# A helical minibinder against a streptococcal glycosyl transferase

A tryptophan in a surface loop was the landmark of this site on a Streptococcus glycosyl transferase, whose sequence here may cover only one domain. Nearby helices presented phenylalanines and aliphatic side chains, with lysines among them. The binder had 66 residues and two helices. All structures and binding effects described here were calculated, and none was measured.

Target sequence: MSKSIIIVTHHLGGLGGVQRVVDQLAKRFVRDGNDVTVIGCGVQKGVKHNPKNLEYEEILLYSEDIFFDKPWMFFVEKIFSKKLNNILEDKLSKNNDAVVILANPIVYLLMDNIIRKWRDSATFIGQMHSSAEFVLDSQGLYSVYPFIIKHFYPKLDKILFLTPEDSRIIQDAYTIDSAKMGAIGNPLSNYIQKNEQLVNVNNKVISFVGRLDPVKQVDHVIRAFTRIAGEFPDIQLKIYGDGNERASLESLIQMSGAEDQVHLMGRTDKVEKVYKDSLFTLMTSKTEGWPLSLVESLLMGVPVLSYACSPGVSILQSATPEMLVYDGEEELAEKMRYYLTNSSELVDIARRGQTYLTTNFSEDKIVEDWYILFDSIKK

Starting binder: MREKLKKFSEEMDEAFKIFFKGLNEIYRENPDDDEAVEQTDGLFAEMDKVVDKYEDLLEEIFEEKE

Here is the predicted structure of the unmutated complex.
Amino acid sequence: MSKSIIIVTHHLGGLGGVQRVVDQLAKRFVRDGNDVTVIGCGVQKGVKHNPKNLEYEEILLYSEDIFFDKPWMFFVEKIFSKKLNNILEDKLSKNNDAVVILANPIVYLLMDNIIRKWRDSATFIGQMHSSAEFVLDSQGLYSVYPFIIKHFYPKLDKILFLTPEDSRIIQDAYTIDSAKMGAIGNPLSNYIQKNEQLVNVNNKVISFVGRLDPVKQVDHVIRAFTRIAGEFPDIQLKIYGDGNERASLESLIQMSGAEDQVHLMGRTDKVEKVYKDSLFTLMTSKTEGWPLSLVESLLMGVPVLSYACSPGVSILQSATPEMLVYDGEEELAEKMRYYLTNSSELVDIARRGQTYLTTNFSEDKIVEDWYILFDSIKK
Amino acid sequence: MREKLKKFSEEMDEAFKIFFKGLNEIYRENPDDDEAVEQTDGLFAEMDKVVDKYEDLLEEIFEEKE
């Protein structure tokens, strides 16, 4: 049961999904009696990271990554590979049966020598926190990820995606030994609490929560709502978040003539209130790995109409497949119309969605899946 | 420092274009991972040369402070 667990991640700090999951798992592994170290290569530019009152050992290789937006930044990080390798060598030499988790593919490039030296006595697990489609279509900053996953990750003991279907897609595309492929989802966050009350069917707000980036396709949210907005003059669409698309979305709202019913609300630190006020939420992403907004809405007992854009979305909506949208904006608008007219159906949908998440992705369940995985790997 | 950092970034931008093009060509023509890995050593070495050329600048930027 007691393990030496080392998690190597690209960046520490900030509000990114990977950073939150690493922190949550590391703390839980410590509480279960394991020896846990989290090693970060750096902190993103402009992010403050004050590692106070940590329950696990945290090691930072360098303080600020000023080249964060450069695809070649990992070559700069290699000047610290000697430091990383010395830390890993020390810990691995002192601990039989250690487990090393690579939380991002890019850290492999810093530790290949340690992996090759220690793979017969320690367990190495590589994660990818995005969808298979994201990997296969990678561009820009992430253009090296397909290469690492295809050619370097197979040298590890396990390669983990967030869903079995993502794992299968990559296995097939890259012809990887099926014994190395696996899937473990993200644990439900301790950041947002399960709401014992389910959706209030008298709510008059439909919400979107997320970054205003092209991948989220927030224009689809606006266009689908405006097709039916006149039929429901008391219904408001509230869009929470910010991003590069804000200006174009403002223009779209003005051109649609729906500015009385469609509002860009900006960022909020009170997400629980947003979900409490919502009848349902919308998610129109082109692709997702593990959409936090979908998970948050379902956990708060608020249904989500979501594009069936990825295995992560489909698995999270397994108990409520009627909430998946396959045919774009027109189907989204028709389903919005249906549930605005038949809002009493939303209570059972909310219950099934919330129950599914808490049964299958609780912290206890996910951590147990990690321990099963650790025990399954023989050295 | 500002001028050196700009020069470093420009050299790395150019070097990376050559690196990634070469990497993709090697793996496109050599699907066997073991052979392809050995052929990439020169590409990685060329990137490392640029980083090494600016090592003092990079150490100054990333100096440890508590």
């Amino acid at each position: 049961m007691s393990k030496s667990i080392i998690i190597v991640t690209h960046h520490l700090g900030g509000l990114g999904g990977v950073q939150r999951v690493v922190d949550q798992l590391a703390k839980r592994f410590v509480r279960d009696g394991n020896d846990v170290t989290v090693i970060g290569c750096g902190v993103q530019k402009g992010v403050k990271h004050n590692p106070k009152n940590l329950e696990y050992e945290e090691i930072l290789l360098y303080s600020e990554d000023i080249f964060f937006d450069k695809p070649w930044m990992f070559f700069v990080e290699k000047i610290f590979s000697k430091k990383l390798n010395n830390i890993l060598e020390d810990k691995l030499s002192k601990n039989n049966d250690a487990v090393v988790i690579l939380a991002n593919p890019i850290v492999y490039l810093l530790m290949d020598n340690i992996i090759r030296k220690w793979r017969d006595s320690a367990t190495f697990i590589g994660q990818m926190h995005s969808s298979a489609e994201f990997v296969l279509d990678s561009q820009g900053l992430y253009s090296v990820y397909p290469f690492i996953i295809k050619h370097f990750y197979p040298k590890l003991d396990k390669i983990l995606f967030l869903t079995p279907e993502d794992s299968r897609i990559i296995q097939d595309a890259y012809t990887i030994d099926s014994a190395k492929m696996g899937a473990i989802g993200n644990p439900l966050s301790n950041y947002i609490q399960k709401n014992e009350q389910l959706v209030n069917v008298n709510n008059k707000v439909i919400s979107f929560v997320g970054r205003l980036d092209p991948v989220k396709q927030v224009d689809h949210v606006i266009r689908a709502f405006t097709r039916i907005a006149g039929e429901f003059p008391d219904i408001q669409l509230k869009i929470y978040g910010d991003g590069n698309e804000r200006a174009s979305l403002e223009s779209l709202i003005q051109m649609s003539g729906a500015e009385d019913q469609v509002h860009l609300m900006g960022r909020t630190d009170k997400v629980e209130k947003v979900y409490k006020d919502s009848l349902f939420t919308l998610m129109t992403s082109k692709t997702e790995g593990w959409p936090l907004s979908l998970v948050e809405s379902l956990l708060m007992g608020v249904p989500v109409l979501s594009y069936a854009c990825s295995p992560g979305v489909s698995i999270l909506q397994s108990a409520t497949p009627e909430m998946l949208v396959y045919d774009g904006e027109e189907e989204l608008a028709e389903k919005m119309r249906y549930y605005l007219t038949n809002s009493s159906e939303l209570v059972d949908i909310a219950r099934r969605g919330q129950t599914y998440l808490t049964t299958n992705f609780s912290e206890d369940k996910i951590v147990e899946d990690w321990y099963i995985l650790f025990d399954s790997i023989k050295k | 420092m500002r001028e050196k950092l700009k020069k470093f970034s420009e050299e790395m931008d150019e070097a990376f274009k050559i690196f990634f093009k070469g990497l993709n060509e090697i793996y496109r023509e050599n699907p066997d991972d073991d052979e392809a890995v050995e052929q990439t050593d020169g590409l990685f070495a060329e990137m490392d040369k640029v980083v090494d050329k600016y090592e003092d600048l990079l150490e100054e930027i990333f100096e440890e402070k508590e």

Helix 1 of the binder surrounded that tryptophan, target W72, with F8, M12, D13 and F16, then ran on toward target F147. Helix 2 returned past target F75 and K78 and ended beside target F67, V76, I79 and F80. Each round mutated the working design, meaning the best one so far, and was judged against it.

## Helix 1 and the W72 loop

Round 1 tried D13H, which was predicted to weaken binding. Binder D13 had formed a salt bridge with target K70 and a hydrogen bond with W72. Histidine lacks the negative charge and has a different shape, so it probably could not do the same job. The variant could not be placed reliably on the target, leaving its contacts unknown.

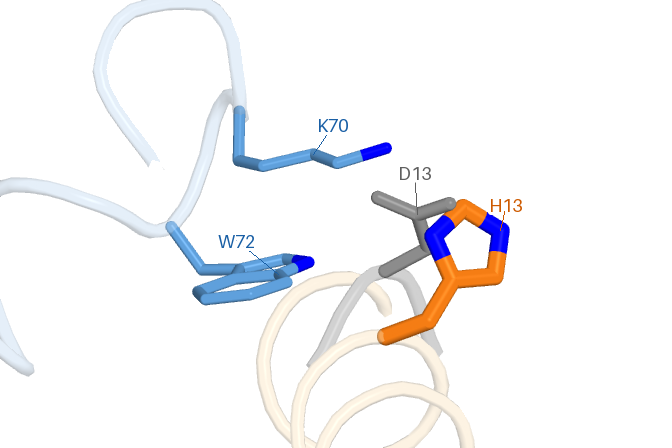
D13H beside target K70 and W72, with the old side chain gray, the new one orange and target residues blue. Each close-up shows one of several predicted models, with close polar atoms joined by dashes; a bond that most other predictions lack is treated as absent in the text.

Round 2 made F8I+D13E, and predicted affinity fell, again without a dependable model of the complex. Binder F8 had lain against target F67, W72 and V76, a broad surface that isoleucine may be too small to cover. Glutamate kept the charge at binder position 13, but its extra carbon could have misplaced the carboxylate. Either mutation might have been responsible.

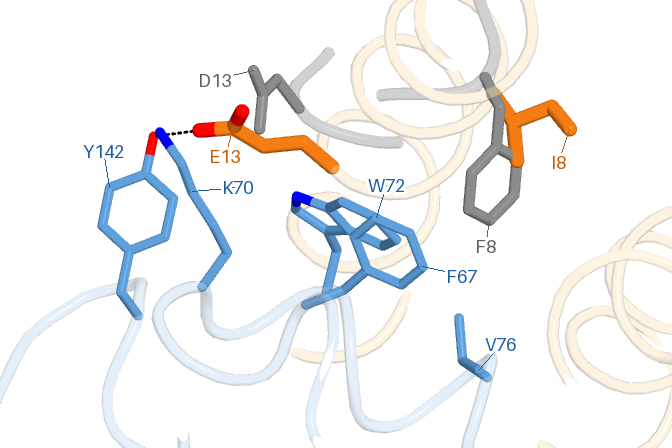
F8I+D13E with target F67, K70, W72, V76 and Y142.

In round 3, D13E+F19A+Y27Q was disfavored by the calculation. Besides lengthening the acid, it removed two binder rings: F19, which had touched target F75, and Y27, which had touched F147. Lost hydrophobic contact was a plausible cause, but no trustworthy pose emerged and the three effects could not be separated. The starting binder remained the working design.

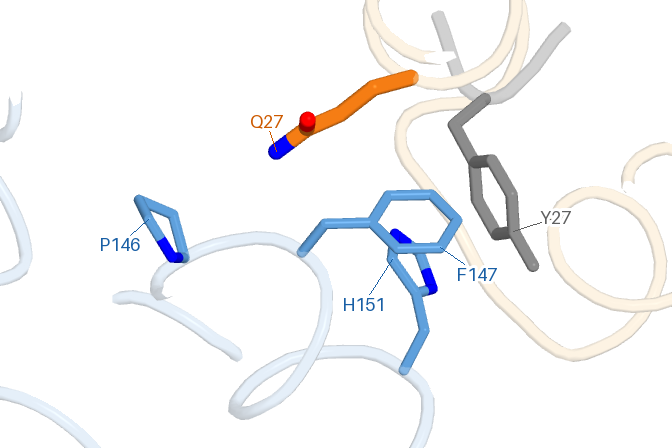
Y27Q near target P146, F147 and H151.

## The F147 end and the binder's C terminus

Round 4 tested Y27M alone and produced a better predicted binder. Where the tyrosine had contacted only target F147, methionine reached P146, F147 and K150, and binder A36 gained contact with target H151. A flexible, nonpolar chain seemed to fit this uneven surface better than a rigid ring. Y27M entered the working design.

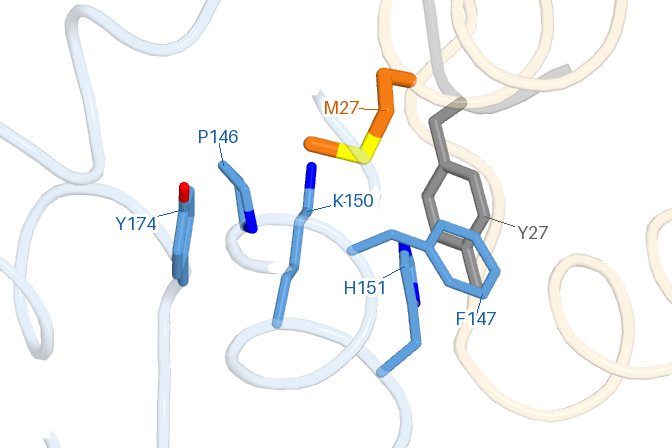
Y27M with target P146, F147, K150, H151 and Y174, the old binder laid onto the new pose.

E66D, in round 5, left predicted affinity about the same and was not kept. Neither acid at the binder's C terminus made lasting contact with the target. The distant salt bridge between binder D13 and target K70 disappeared from this model, hinting that it was not essential.

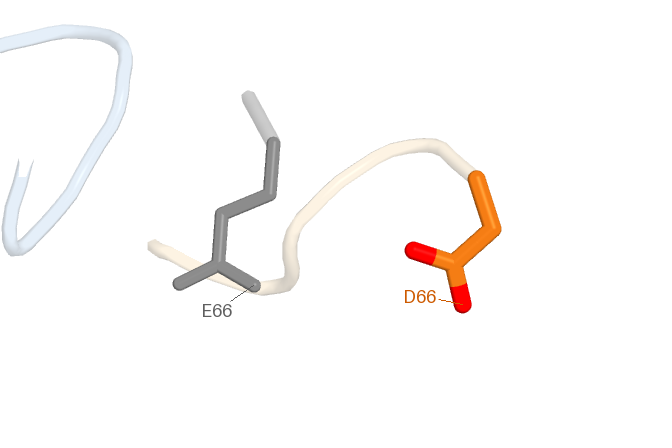
E66D, with the old binder laid onto the new pose and no target residue close enough to draw.

The round 6 combination, L23M+N24T+F44V, was expected to hurt binding. Binder L23 had rested against target V144 and F147, and binder F44 against F75 and L109, while N24 had no stable partner. Shrinking F44 to valine could have left a hollow, and valine and threonine both suit helices relatively poorly. With no reliable pose, these remained possibilities, and the mutations were discarded.

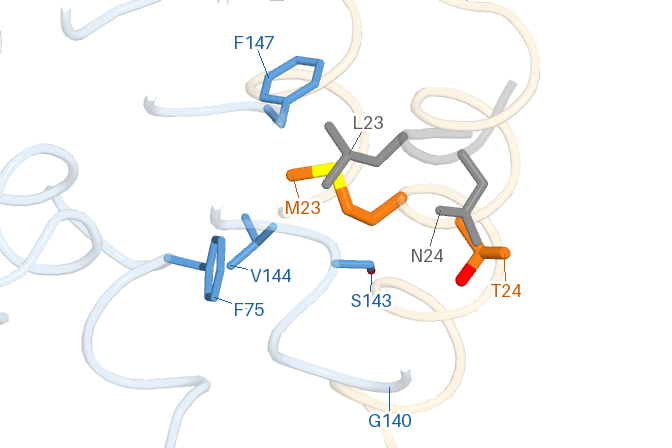
L23M+N24T with target F75, G140, S143, V144 and F147.

## The connecting loop and helix 2

With N30Y+L58R in round 7, predicted affinity fell sharply, and the binder's placement became uncertain. Binder N30, in the loop between the helices, had hydrogen-bonded to target K150, and binder L58 had nestled against F67 and V76. Arginine would bring a charge into that oily patch, a likely penalty, though replacing the loop asparagine may also have mattered.

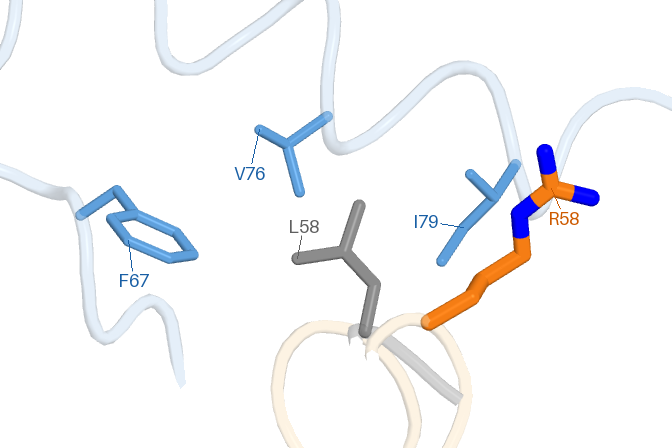
L58R near target F67, V76 and I79, the variant laid onto the earlier design's pose.

Round 8 introduced A36I+V37I+L58H and gave a poorer predicted binder. The pose shifted. Binder I36 met target F147 instead of H151, and I37 settled against F147 and F152, where valine had only grazed H151 and F152. Binder H58 touched target I79 in place of F67 and V76.

Binder R2 gained salt bridges to target E64 and D65, but binder F8, F20 and L23 lost contact with target V76, S143 and V144, respectively. Together with round 7, this suggested that position 58 suited a nonpolar residue, although neither round isolated it.

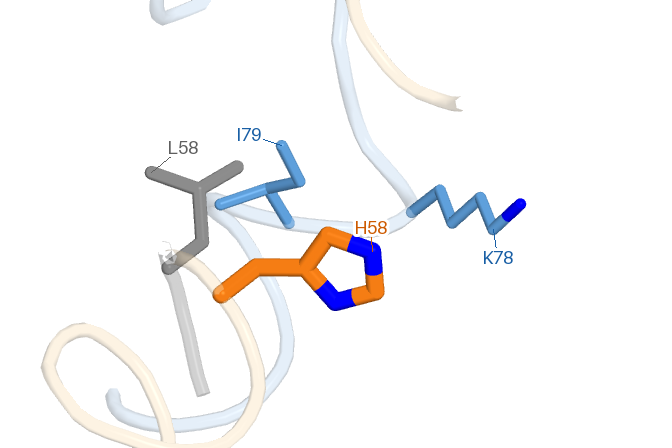
L58H with target K78 and I79, the old binder laid onto the new pose.

N24Y+D48P, in round 9, was strongly disfavored by the calculation and yielded no credible complex. Binder N24 had made no persistent contact, whereas D48 had paired with target K78. Proline removed that charge and, lacking a backbone NH, probably disrupted helix 2. The tyrosine's share was unknown, and the working design still carried only Y27M.

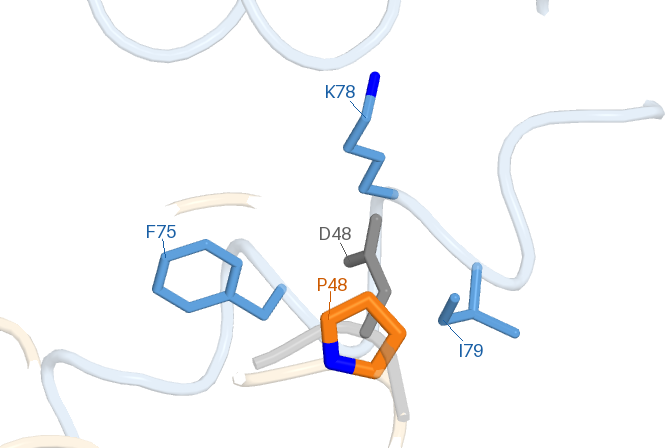
D48P beside target F75, K78 and I79.

## The middle of helix 1

Round 10 paired M12A+L23Y, which was predicted to weaken binding and was dropped. Binder M12 had leaned on target W72, and alanine would leave much of that contact unfilled. Tyrosine put a larger, partly polar group where binder L23 had met target V144 and F147. The model was too uncertain to show how either residue sat.

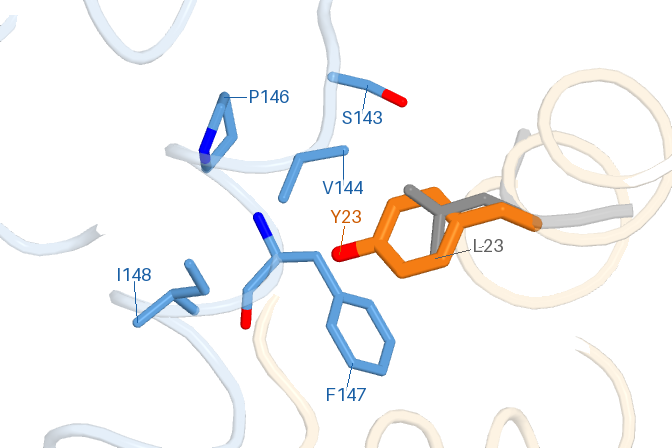
L23Y with target S143, V144, P146, F147 and I148, the variant laid onto the earlier design's pose.

In round 11, F20Q raised predicted affinity. Binder F20 had lain against target S143, while the glutamine contacted G140. Serine and glycine offer little greasy surface, so a polar amide may have suited this spot better than a phenyl ring. The salt bridge from binder D13 to target K70 vanished again, further evidence that it was dispensable. F20Q was carried forward.

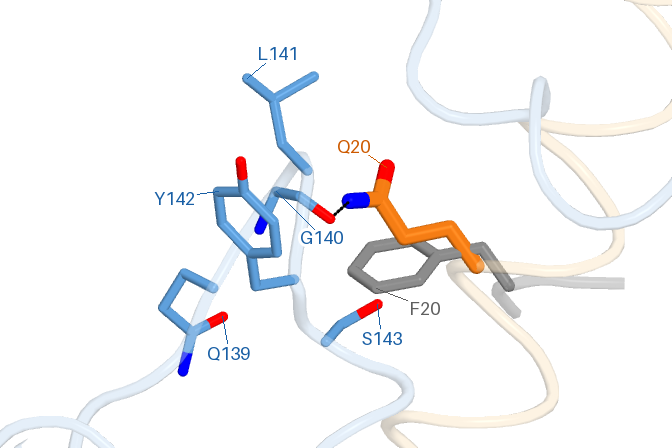
F20Q beside target Q139, G140, L141, Y142 and S143.

## Both helices along the aromatic surface

Round 12 made F16W+F62Y, and the calculation favored it. Binder W16 kept the phenylalanine's partners, target P71, W72 and F75, presumably covering them more fully with its larger ring. Binder Y62 retained contact with the target's own Y62 and with V76, I79 and F80, and added I66. Both mutations were kept, though their separate contributions were unknown.

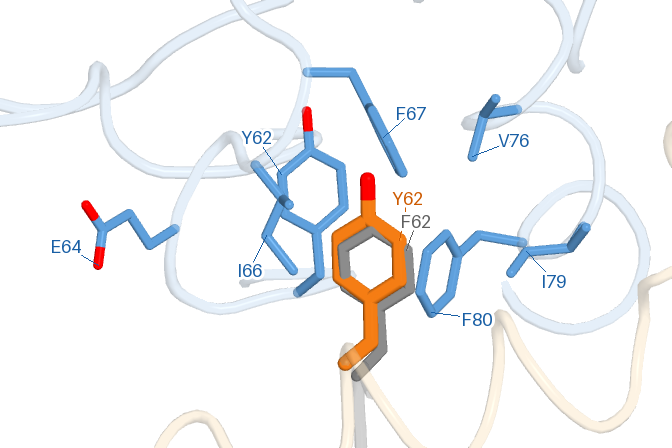
Binder F62Y with target Y62, E64, I66, F67, V76, I79 and F80.

S9I+D41L+D48F, in round 13, was expected to help binding. Binder I9 sat against target W72, which serine had only brushed, and binder L41 reached target F152, where aspartate had had no regular partner. Binder F48 gave up the salt bridge to target K78 but lay against F75 and K78, while binder D52 took over the charge pairing.

Binder L23 and M27 lost contact with target V144 and P146, respectively, but the added hydrophobic coverage apparently outweighed this. The result also suggested that proline's effect on the helix had mattered more in round 9 than losing D48. All three mutations joined the working design.

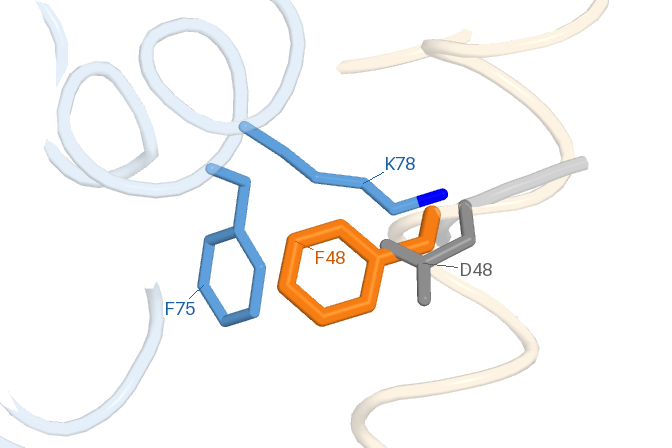
D48F against target F75 and K78.

Round 14 combined L23Y+T40I, which was predicted to strengthen binding and was retained. Binder L23 had by then touched only target F147. The tyrosine contacted S143, V144 and F147 and hydrogen-bonded to the backbone of S143 and F147. Binder I40 kept threonine's contact with F147 while offering a wholly nonpolar surface. Binder M27 regained target P146, and binder N30 formed hydrogen bonds to K150.

L23Y had also appeared in the disfavored pair of round 10. That pointed toward M12A as the earlier problem, although the surrounding binder had changed too.

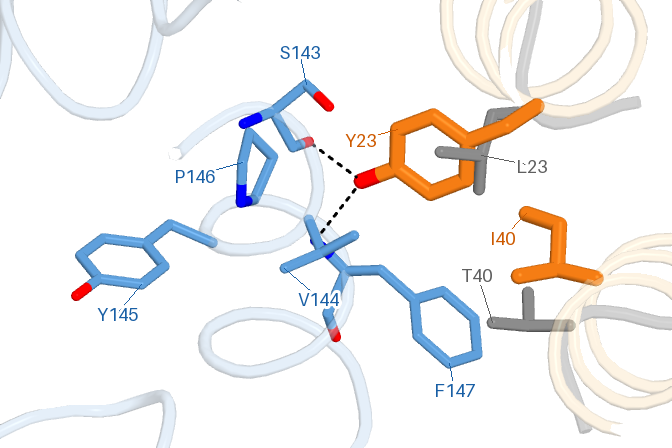
L23Y+T40I with target S143, V144, Y145, P146 and F147.

## The whole interface

The round 14 design, carrying S9I+F16W+F20Q+L23Y+Y27M+T40I+D41L+D48F+F62Y, was the best overall. It was a far better predicted binder than the start, with a confidently modelled interface.

Final binder: MREKLKKFIEEMDEAWKIFQKGYNEIMRENPDDDEAVEQILGLFAEMFKVVDKYEDLLEEIYEEKE

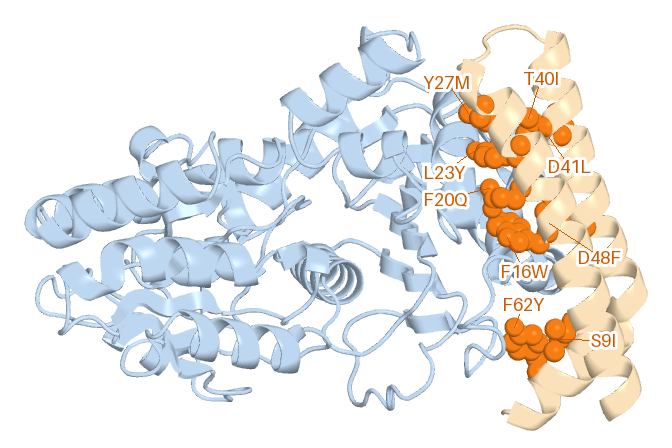
The final complex, with the target pale blue, the binder pale orange and side chains that differ from the start as orange spheres.

The predictions favored broad hydrophobic coverage. Binder F8, I9, M12 and W16 enclosed target W72, and binder F19, F44, M47, F48 and V51 covered F75. At one end, binder L5, L58 and Y62 met the patch around target F67. At the other, binder Y23, M27, V37, I40 and L41 gathered around F147, with flexible methionine preferred to tyrosine at position 27.

Polar side chains were favored where they had suitable partners. In the final model, binder D13 hydrogen-bonded to target W72, Q20 to S143 and Y23 to the target backbone. Binder N30 and D32 engaged target K150, and binder D52 paired with K78.

The calculations argued against replacing D13 with histidine. More tentatively, since these mutations came in combinations, they argued against lengthening D13, shrinking F8, M12, F19 or F44, putting a charged or polar residue at position 58, and placing proline within helix 2.